# Reading a Nanobody Interface on a T9SS Sorting Domain

The target is the T9SS type A sorting domain-containing protein from a species of Aequorivita, possibly one domain of the full protein.

Target sequence: DCSLGTNDINEKLFSIYPNPVNEVLVLNGTKNIGKLKTQIYSTEGKILNTQHIDFNNQTSIDVSNLSSGIYFLKIGDESGRVEVKKFVKQ

The binder is a nanobody, numbered sequentially along the chain shown.

Starting nanobody sequence: QVQLVESGGGLVQSGDSLRLSCTASGRIPSFILMGWYRQAPGKRRELVADILNNEYYDYADSVKGRFTISRDNTKDTVYLQMNSLKPEDTAVYYCNALDIMQEKQYWGKGTQVTVSS

Predicted complex (target, then binder):
């Protein structure tokens, strides 16, 4: 039995573009993943946006209301996988 | 590096409560999401609950109303209070820490929770 390690390397299933972004951030996956929960965090740790997405392999996230700065997109799926992507809002 | 140590697992009967603890040590980032995942035999690992800054909580639908996550920042410890336990809650429970800035995850070794009918 391979126990989960304390320092696992995250598998990367998603990409985002453009980065930097003005208004619309595209989330792209490498294959059908199903339902996702996305959250946008500020550098202070505040959750600014939460969305539930029926993800096929691409979706758009409206970030036009965010101030210029650095943000983090947390992406979770139904199986408990999590990724975080840094982006810069212009 | 972050090291995570879980405690509090055990064998209980349906309807009982347990409290899991996870203490983080090492160089703990200030922007860290901590939580609990579980894996039952033959099933995929699933999120149970996570917490950021004692203000930002998430729970699996199957545990809402029964489980409560909390964090004591003075001890770098996250707790999972599990009430009204069911046989379906039987699993190995793993502590998880996600360093959001560095996009790195850390996992504990897990603690077994077994709920008999």
């Amino acid at each position: 039995d391979c126990s989960l390690g304390t320092n696992d390397i995250n598998e990367k299933l998603f990409s985002i573009y453009p980065n930097p972004v003005n208004e619309v951030l595209v989330l792209n996956g490498t294959k059908n993943i199903g339902k996702l929960k996305t959250q946008i965090y500020s550098t202070e740790g505040k959750i600014l946006n939460t969305q539930h997405i029926d993800f096929n392999n691409q979706t758009s996230i409206d970030v036009s209301n965010l101030s210029s700065g650095i943000y983090f997109l947390k992406i979770g799926d139904e199986s408990g996988r999590v990724e975080v992507k840094k982006f810069v809002k212009q | 590096q972050v090291q995570l140590v879980e405690s509090g697992g055990g064998l209980v009967q349906s309807g009982d409560s347990l409290r899991l603890s996870c203490t983080a040590s090492g160089r703990i980032p200030s922007f860290i999401l901590m939580g609990w995942y579980r894996q039952a035999p033959g099933k995929r690992r699933e999120l149970v609950a996570d917490i950021l800054n004692n203000e930002y909580y998430d729970y699996a639908d199957s545990v809402k109303g029964r489980f409560t996550i909390s964090r004591d920042n003075t001890k770098d410890t996250v707790y999972l209070q599990m009430n009204s336990l069911k046989p379906e809650d039987t699993a190995v429970y793993y502590c998880n820490a996600l360093d959001i800035m560095q996009e790195k995850q850390y996992w504990g070794k897990g603690t077994q929770v077994t709920v008999s009918s």

Every structure, gain, loss and tie described here is a computational estimate, not a laboratory measurement.

## The end of CDR3

Problem: Position 105 sits late in the binder's CDR3. What does a shorter side chain with the same amide group do there, with Gln105 to Asn?

Solution: It brings a predicted gain in binding, and Asn105 enters the working design. The old Gln105 only grazes the target's Thr6, Asn7, Asp8 and Val82. The Asn105 side chain hydrogen-bonds to the backbone of Val82, and the binder's Glu103 now packs against Lys85. Two framework contacts disappear, Tyr94 with Leu4 and Trp107 with Asp8. The shorter amide probably suits this spot better.

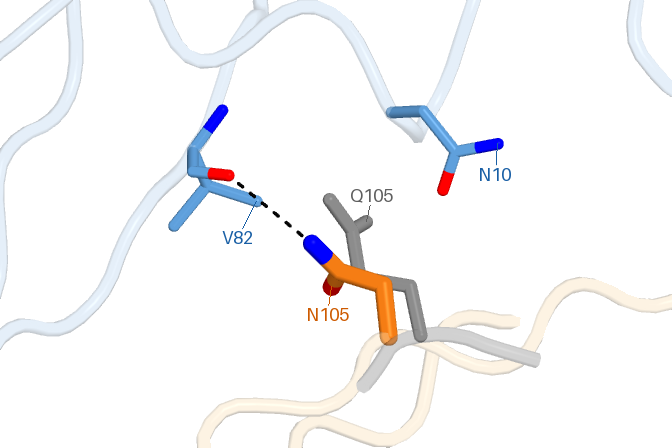
Close-up of Gln105 to Asn, with the old side chain in gray, the new one in orange, and the target's Asn10 and Val82 in blue. Dashes in these pictures mark polar contacts in a single prediction; the discussion ignores those that don't recur across predictions.

## Where CDR1 and CDR2 meet the Glu44–Gly45 loop

Problem: Two greasy residues become small and polar together: Ile32 to Asn in CDR1 and Leu52 to Ser in CDR2. Does the interface miss them?

Solution: The pair comes out ahead in the prediction, and both edits are carried forward. Leu52 had packed on the target's Tyr41 and Gly45, whereas Ser52 only brushes Glu44 and Gly45. Position 32 has no steady contact before or after. The binder shifts in the model: Leu33 reaches Tyr41, the Asn54 side chain hydrogen-bonds to the backbone of Glu44, and Tyr56 packs on Gly45. The smaller Ser52 may leave room for this shift, but the two edits were not separated.

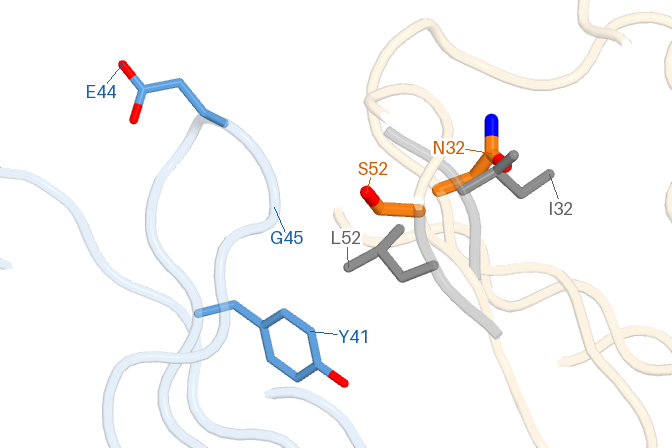
Close-up of Leu52 to Ser and Ile32 to Asn, with the target's Tyr41, Glu44 and Gly45.

## Position 50 and the target's Lys74

Problem: Asp50, at the start of CDR2, carries a negative charge. Can a greasy side chain replace it, with Asp50 to Ile?

Solution: Predicted binding falls sharply, and the working design keeps Asp50. Asp50 forms a salt bridge with the target's Lys74. With Ile50, the model no longer settles on a reliable placement, so there are no new contacts to interpret. An uncharged side chain cannot pair with the lysine, which likely contributes to the loss.

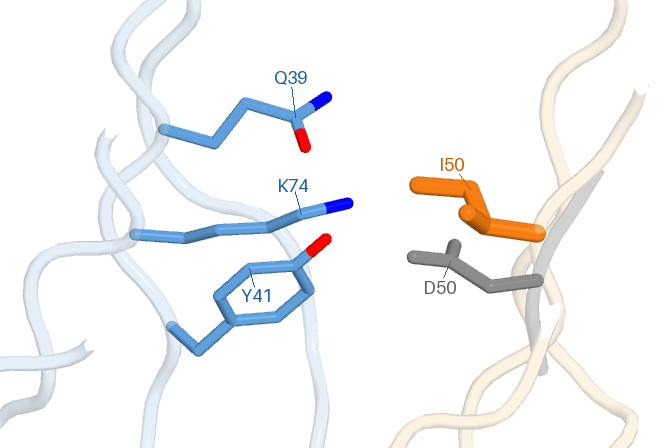
Close-up of Asp50 to Ile, with the target's Gln39, Tyr41 and Lys74.

Problem: Perhaps size and polarity matter more than charge. What if the side chain stays nearly the same size but becomes neutral, with Asp50 to Asn?

Solution: This edit is also predicted to bind worse, though the drop is smaller than with Ile50, and it is not kept. Asn50 merely skims Tyr41 and Lys74, and the salt bridge is gone. Farther away, the backbone of Glu103 loses its hydrogen bond to Lys12. Since size barely changes, the missing charge is the likeliest reason.

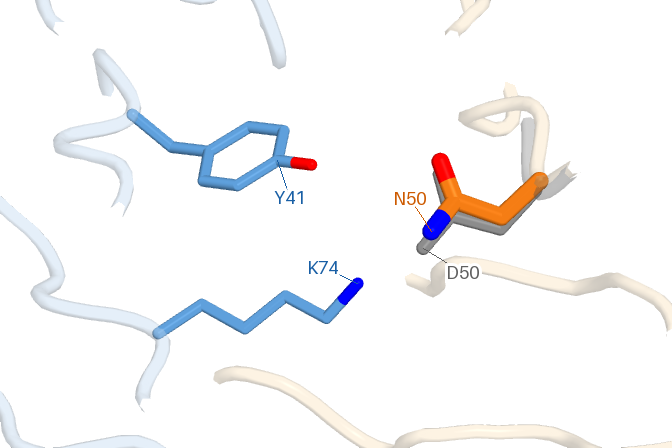
Close-up of Asp50 to Asn, with the target's Tyr41 and Lys74.

## The outer part of CDR2

Problem: Tyr56 is a large aromatic residue in CDR2, near the target's Lys46. Would an acid do better, with Tyr56 to Glu?

Solution: Predicted binding is unchanged, so Tyr56 stays. The tyrosine packs on Gly45 and Lys46, while Glu56 packs on Lys46 and Ile47. The side chains of Ser52 and Asn54 both change partners: Ser52 gains a hydrogen bond to the backbone of Gly45, while Asn54 loses its bond to the backbone of Glu44 and packs on Gly45 instead. Ile100 also stops packing on Val84. These gains and losses may roughly cancel.

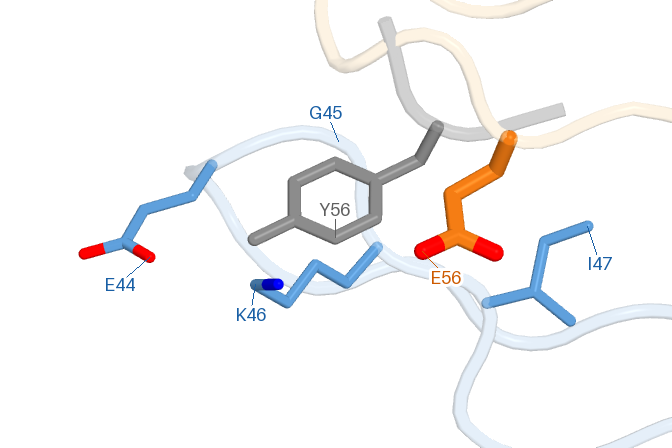
Close-up of Tyr56 to Glu, with the target's Glu44, Gly45, Lys46 and Ile47.

Problem: What happens when position 52 turns greasy again and a CDR3 aromatic is trimmed, with Ser52 to Ile and Tyr106 to Ala together?

Solution: The pair brings a large predicted loss and is dropped. Beforehand, Ser52 lightly touches Glu44 and Gly45, and Tyr106 lightly touches Asn7. Afterward the model gives no dependable arrangement, so the contacts cannot show which edit does the harm. The bulkier Ile52 may crowd the loop, but that remains a guess.

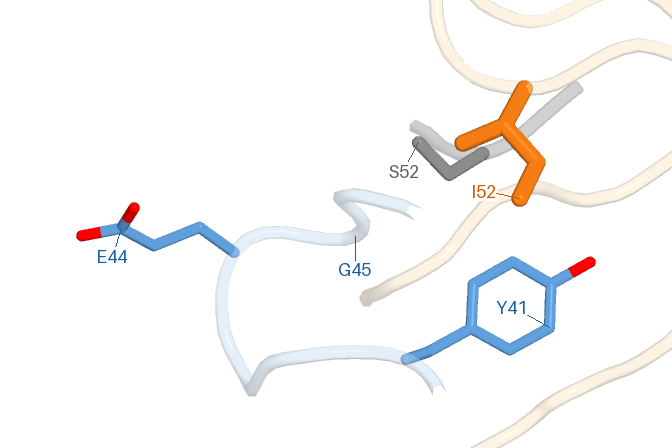
Close-up of Ser52 to Ile, with the target's Tyr41, Glu44 and Gly45.

## Back to the end of CDR3

Problem: Asn105 and aspartate are almost the same size, but aspartate is charged. Does Asn105 to Asp matter?

Solution: It is expected to reduce affinity, and Asn105 remains. Asn105 holds the target in several ways: its backbone hydrogen-bonds to Asn7, it packs on Asn7, and its side chain hydrogen-bonds to the backbone of Val82. Asp105 keeps no steady contact. The binder shifts, with Phe31 now packing on Tyr41 and Tyr56 trading Gly45 for Ile47. As size is nearly constant, the added charge is the probable cause.

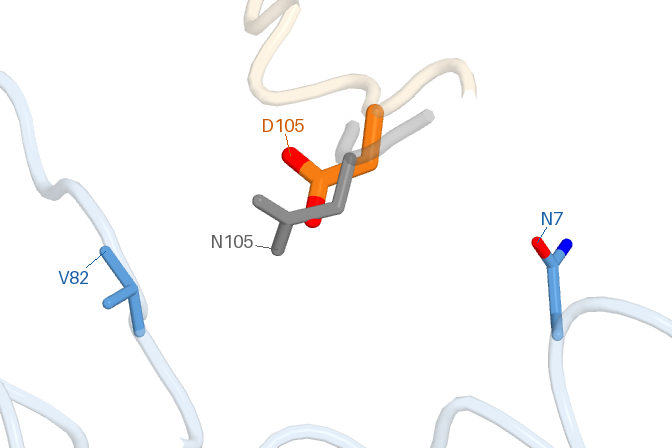
Close-up of Asn105 to Asp, with the target's Asn7 and Val82.

## Positions 54 and 58 of CDR2

Problem: Asn54 sits by the target's Glu44. Does the same amide on a longer side chain work as well, with Asn54 to Gln?

Solution: The prediction calls it level, and Asn54 is retained. Asn54 packs on Glu44 and its side chain hydrogen-bonds to that residue's backbone. Gln54 keeps the packing but loses the hydrogen bond. That bond may therefore add little to the predicted affinity.

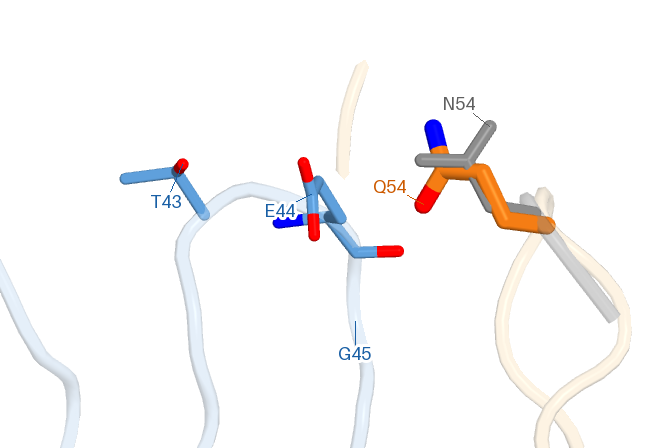
Close-up of Asn54 to Gln, with the target's Thr43, Glu44 and Gly45.

Problem: Asp58 lies at the far end of CDR2. Can a large aromatic side chain take over from its charge, with Asp58 to Tyr?

Solution: The edit comes out behind in the prediction, and Asp58 stays. Asp58 forms a salt bridge with the target's Lys37, hydrogen-bonds to Gln39 and packs on Ile47. Tyr58 still hydrogen-bonds to Lys37 and packs on it, but the other two partners are lost. A neutral ring probably cannot make up for the lost charge pairing.

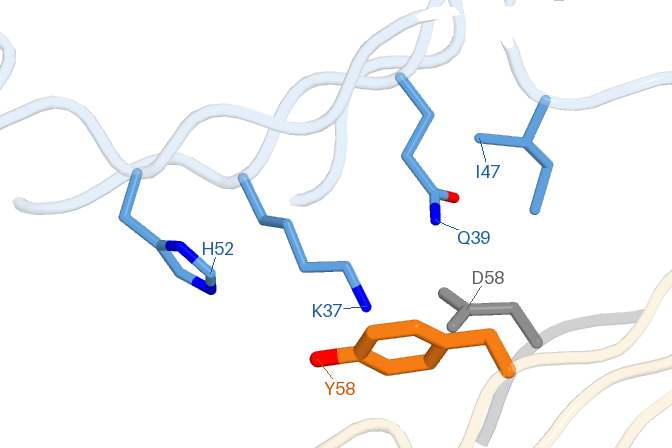
Close-up of Asp58 to Tyr, with the target's Lys37, Gln39, Ile47 and His52.

## CDR1, CDR2 and the middle of CDR3

Problem: Two positions near the Thr43–Gly45 loop gain polarity at once: Phe31 to Tyr in CDR1 and Ser52 to Asp in CDR2. Does the loop accept them?

Solution: Predicted binding is much reduced, and neither edit is kept. Phe31 packs on Thr43, Gly45 and Phe72, while Ser52 touches Glu44 and Gly45 lightly. The edited pair yields no trustworthy placement. The negative charge of Asp52 would sit close to the target's Glu44, a plausible source of repulsion, though Tyr31 could share the blame.

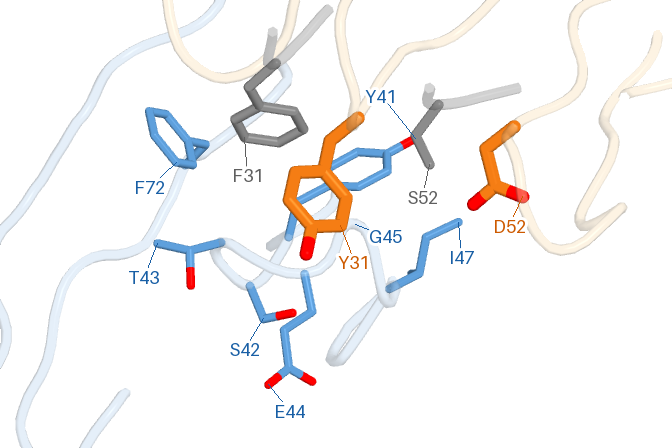
Close-up of Phe31 to Tyr and Ser52 to Asp, with the target's Tyr41, Ser42, Thr43, Glu44, Gly45, Ile47 and Phe72.

Problem: Next, one side chain shrinks while another gains a charge: Asn54 to Ala in CDR2 and Met101 to Glu in CDR3. What does the combination do?

Solution: It is expected to enhance affinity, and both edits join the working design. Ala54 gives up Asn54's packing and side-chain hydrogen bond at Glu44, and packs on Gly45 instead. Met101 has no steady contact, and Glu101 only grazes Phe72. Nearby, the Ser52 side chain gains a hydrogen bond to the backbone of Gly45, and Tyr56 moves from Gly45 to Ile47. These contacts do not fully explain the gain, and neither edit can claim it alone.

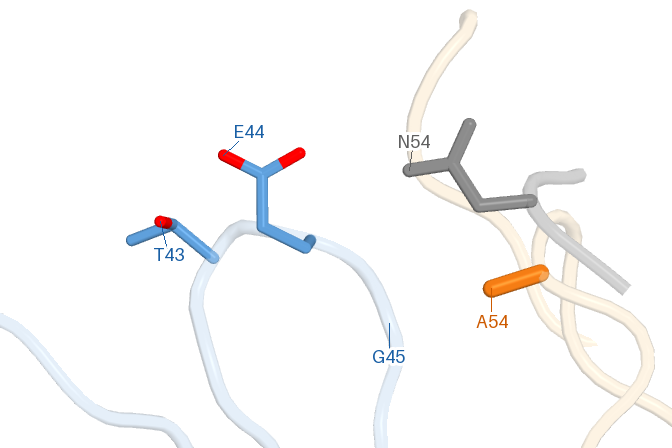
Close-up of Asn54 to Ala, with the target's Thr43, Glu44 and Gly45.

## CDR2 against Tyr41 and Ile47

Problem: Would a slightly larger hydroxyl residue beside an acid improve CDR2, with Ser52 to Thr and Tyr56 to Glu?

Solution: The pair makes no real difference to predicted binding, and the working design stands. Ser52 packs on Gly45 and its side chain hydrogen-bonds to that residue's backbone. Thr52 keeps both contacts and adds packing on Tyr41 and Ile47. Glu56 matches Tyr56's packing on Lys46 and Ile47, and its side chain adds a hydrogen bond to the backbone of Ile47. Phe31 lets go of Thr43. The extra contacts bring no predicted benefit, and the contacts alone do not say why.

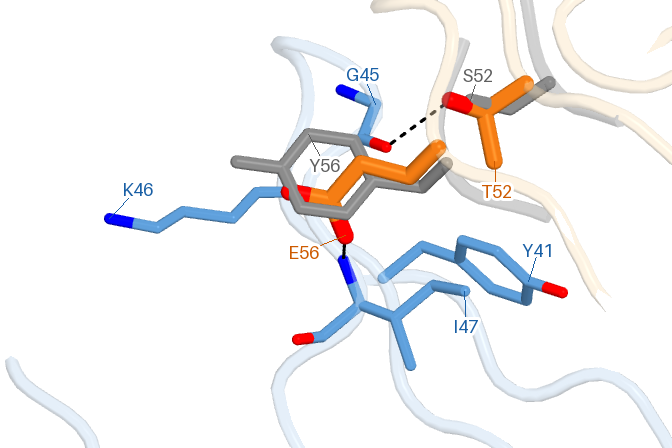
Close-up of Tyr56 to Glu and Ser52 to Thr, with the target's Tyr41, Gly45, Lys46 and Ile47.

## The greasy patch around Phe72 and Val84

Problem: Two greasy side chains change shape but stay greasy: Leu33 to Met in CDR1 and Ile100 to Leu in CDR3. Does the reshaping help?

Solution: Taken together, they leave the prediction about where it was, so neither is adopted. Met33 packs on Tyr41 and Lys74, just as Leu33 does. Leu100 keeps Ile100's contact with Phe72 and adds Val84, while Leu98 gains packing on Lys74. The added contacts do not translate into a predicted gain, and the pair cannot show whether one edit offsets the other.

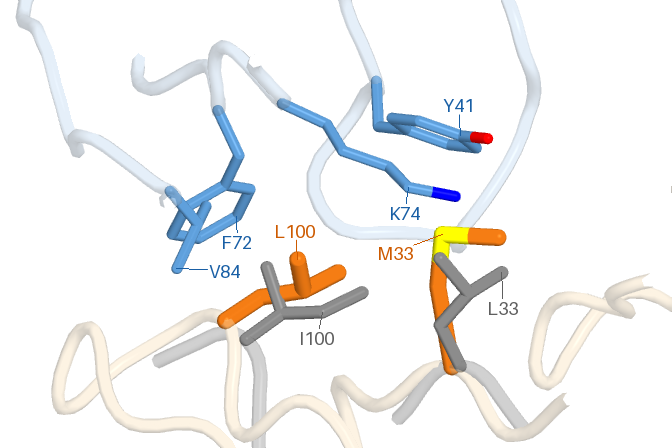
Close-up of Leu33 to Met and Ile100 to Leu, with the target's Tyr41, Phe72, Lys74 and Val84.

## Position 52 with a long side chain

Problem: What if two long, positively charged residues go in together, Ser52 to Arg in CDR2 and Tyr106 to Arg in CDR3?

Solution: The result is a large predicted loss, and both are rejected. Arg52 still packs on Gly45, but its side chain hydrogen-bonds to the backbone of Thr43 rather than Gly45. Tyr56 gains Gly45, while Phe31 and Ala54 lose it. Position 106 has no steady contact either way. Arg52's bulk may disturb its neighbors, though Arg106 is not cleared.

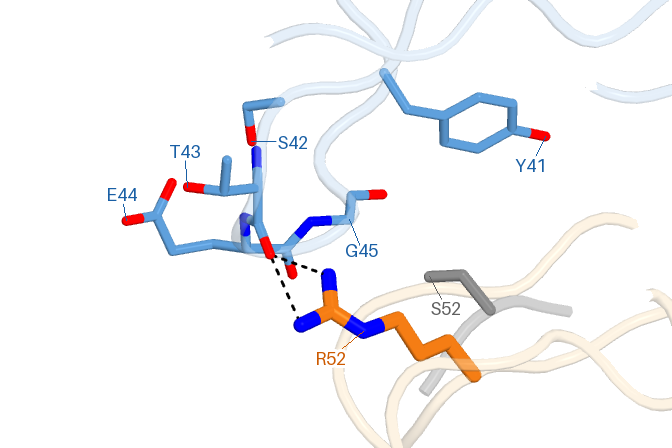
Close-up of Ser52 to Arg, with the target's Tyr41, Ser42, Thr43, Glu44 and Gly45.

## Greasy contacts from CDR3 and CDR1

Problem: How does Ile100 to Leu fare alone, with Leu33 left in place?

Solution: It is predicted to bind better, and Leu100 enters the working design. Ile100 packs on Phe72 only, while Leu100 packs on both Phe72 and Val84. The side chains are equally greasy, so the difference is probably one of shape. Set beside the earlier pair, this suggests that Met33 cancels the benefit.

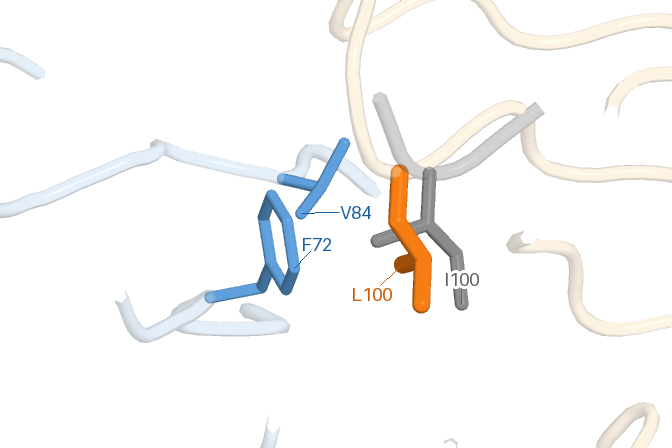
Close-up of Ile100 to Leu, with the target's Phe72 and Val84.

Problem: Phe31 in CDR1 is aromatic. Would a smaller, branched greasy residue serve, with Phe31 to Ile?

Solution: Predicted binding is improved, and Ile31 is carried forward. Phe31 packs on Thr43 alone in the working design, whereas Ile31 packs on Thr43 and Phe72. A compact greasy side chain seems to fit here without needing an aromatic ring.

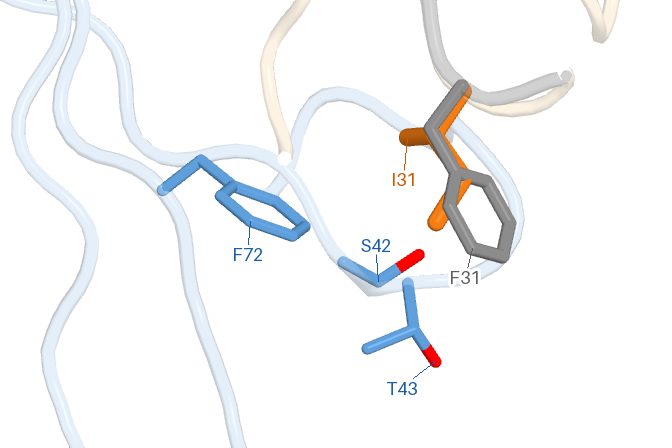
Close-up of Phe31 to Ile, with the target's Ser42, Thr43 and Phe72.

## The finished interface

The rounds end here, and the working design with Ile31 is the overall best. It is predicted to bind far better than the starting nanobody, from which it differs at seven positions: Ile31, Asn32, Ser52, Ala54, Leu100, Glu101 and Asn105.

Final nanobody sequence: QVQLVESGGGLVQSGDSLRLSCTASGRIPSINLMGWYRQAPGKRRELVADISNAEYYDYADSVKGRFTISRDNTKDTVYLQMNSLKPEDTAVYYCNALDLEQEKNYWGKGTQVTVSS

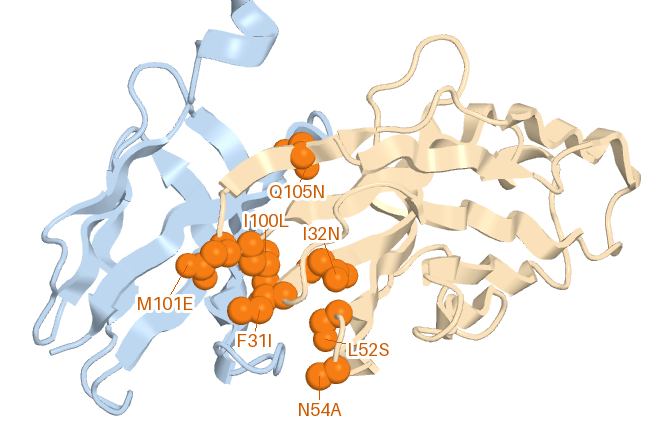
The whole final complex, with the target in pale blue, the binder in pale orange, and the side chains that differ from the start as orange spheres.

## What this target wants from a binder

The predictions favor acids facing the target's lysines. Asp50 pairs with Lys74, and both a greasy and a neutral polar replacement lose. Asp58 pairs with Lys37, and tyrosine is a poorer substitute. In the final model Glu101 also pairs with Lys86, but it arrived together with Ala54, so its own share is unknown.

Around Phe72, they favor greasy side chains of the right shape. Leucine beats isoleucine at position 100, and isoleucine beats phenylalanine at position 31. Leucine looks preferable to methionine at position 33, judging from two related rounds.

Beside the Glu44–Gly45 loop, a small residue at position 52 is the safer choice. Serine arrived in a winning pair and threonine took part in a neutral one, while isoleucine, aspartate and arginine each appeared in pairs that lost heavily. None was tested alone. Position 54 accepts asparagine or glutamine equally, and alanine came in with a winning pair. Position 56 tolerates tyrosine or glutamate.

At position 105, a short neutral amide is favored: asparagine improves on glutamine, while aspartate is predicted to bind worse than asparagine. The main things to avoid, then, are removing the acids at 50 and 58, adding a charge at 105, and placing bulk or charge at 52, with the last of these the least certain.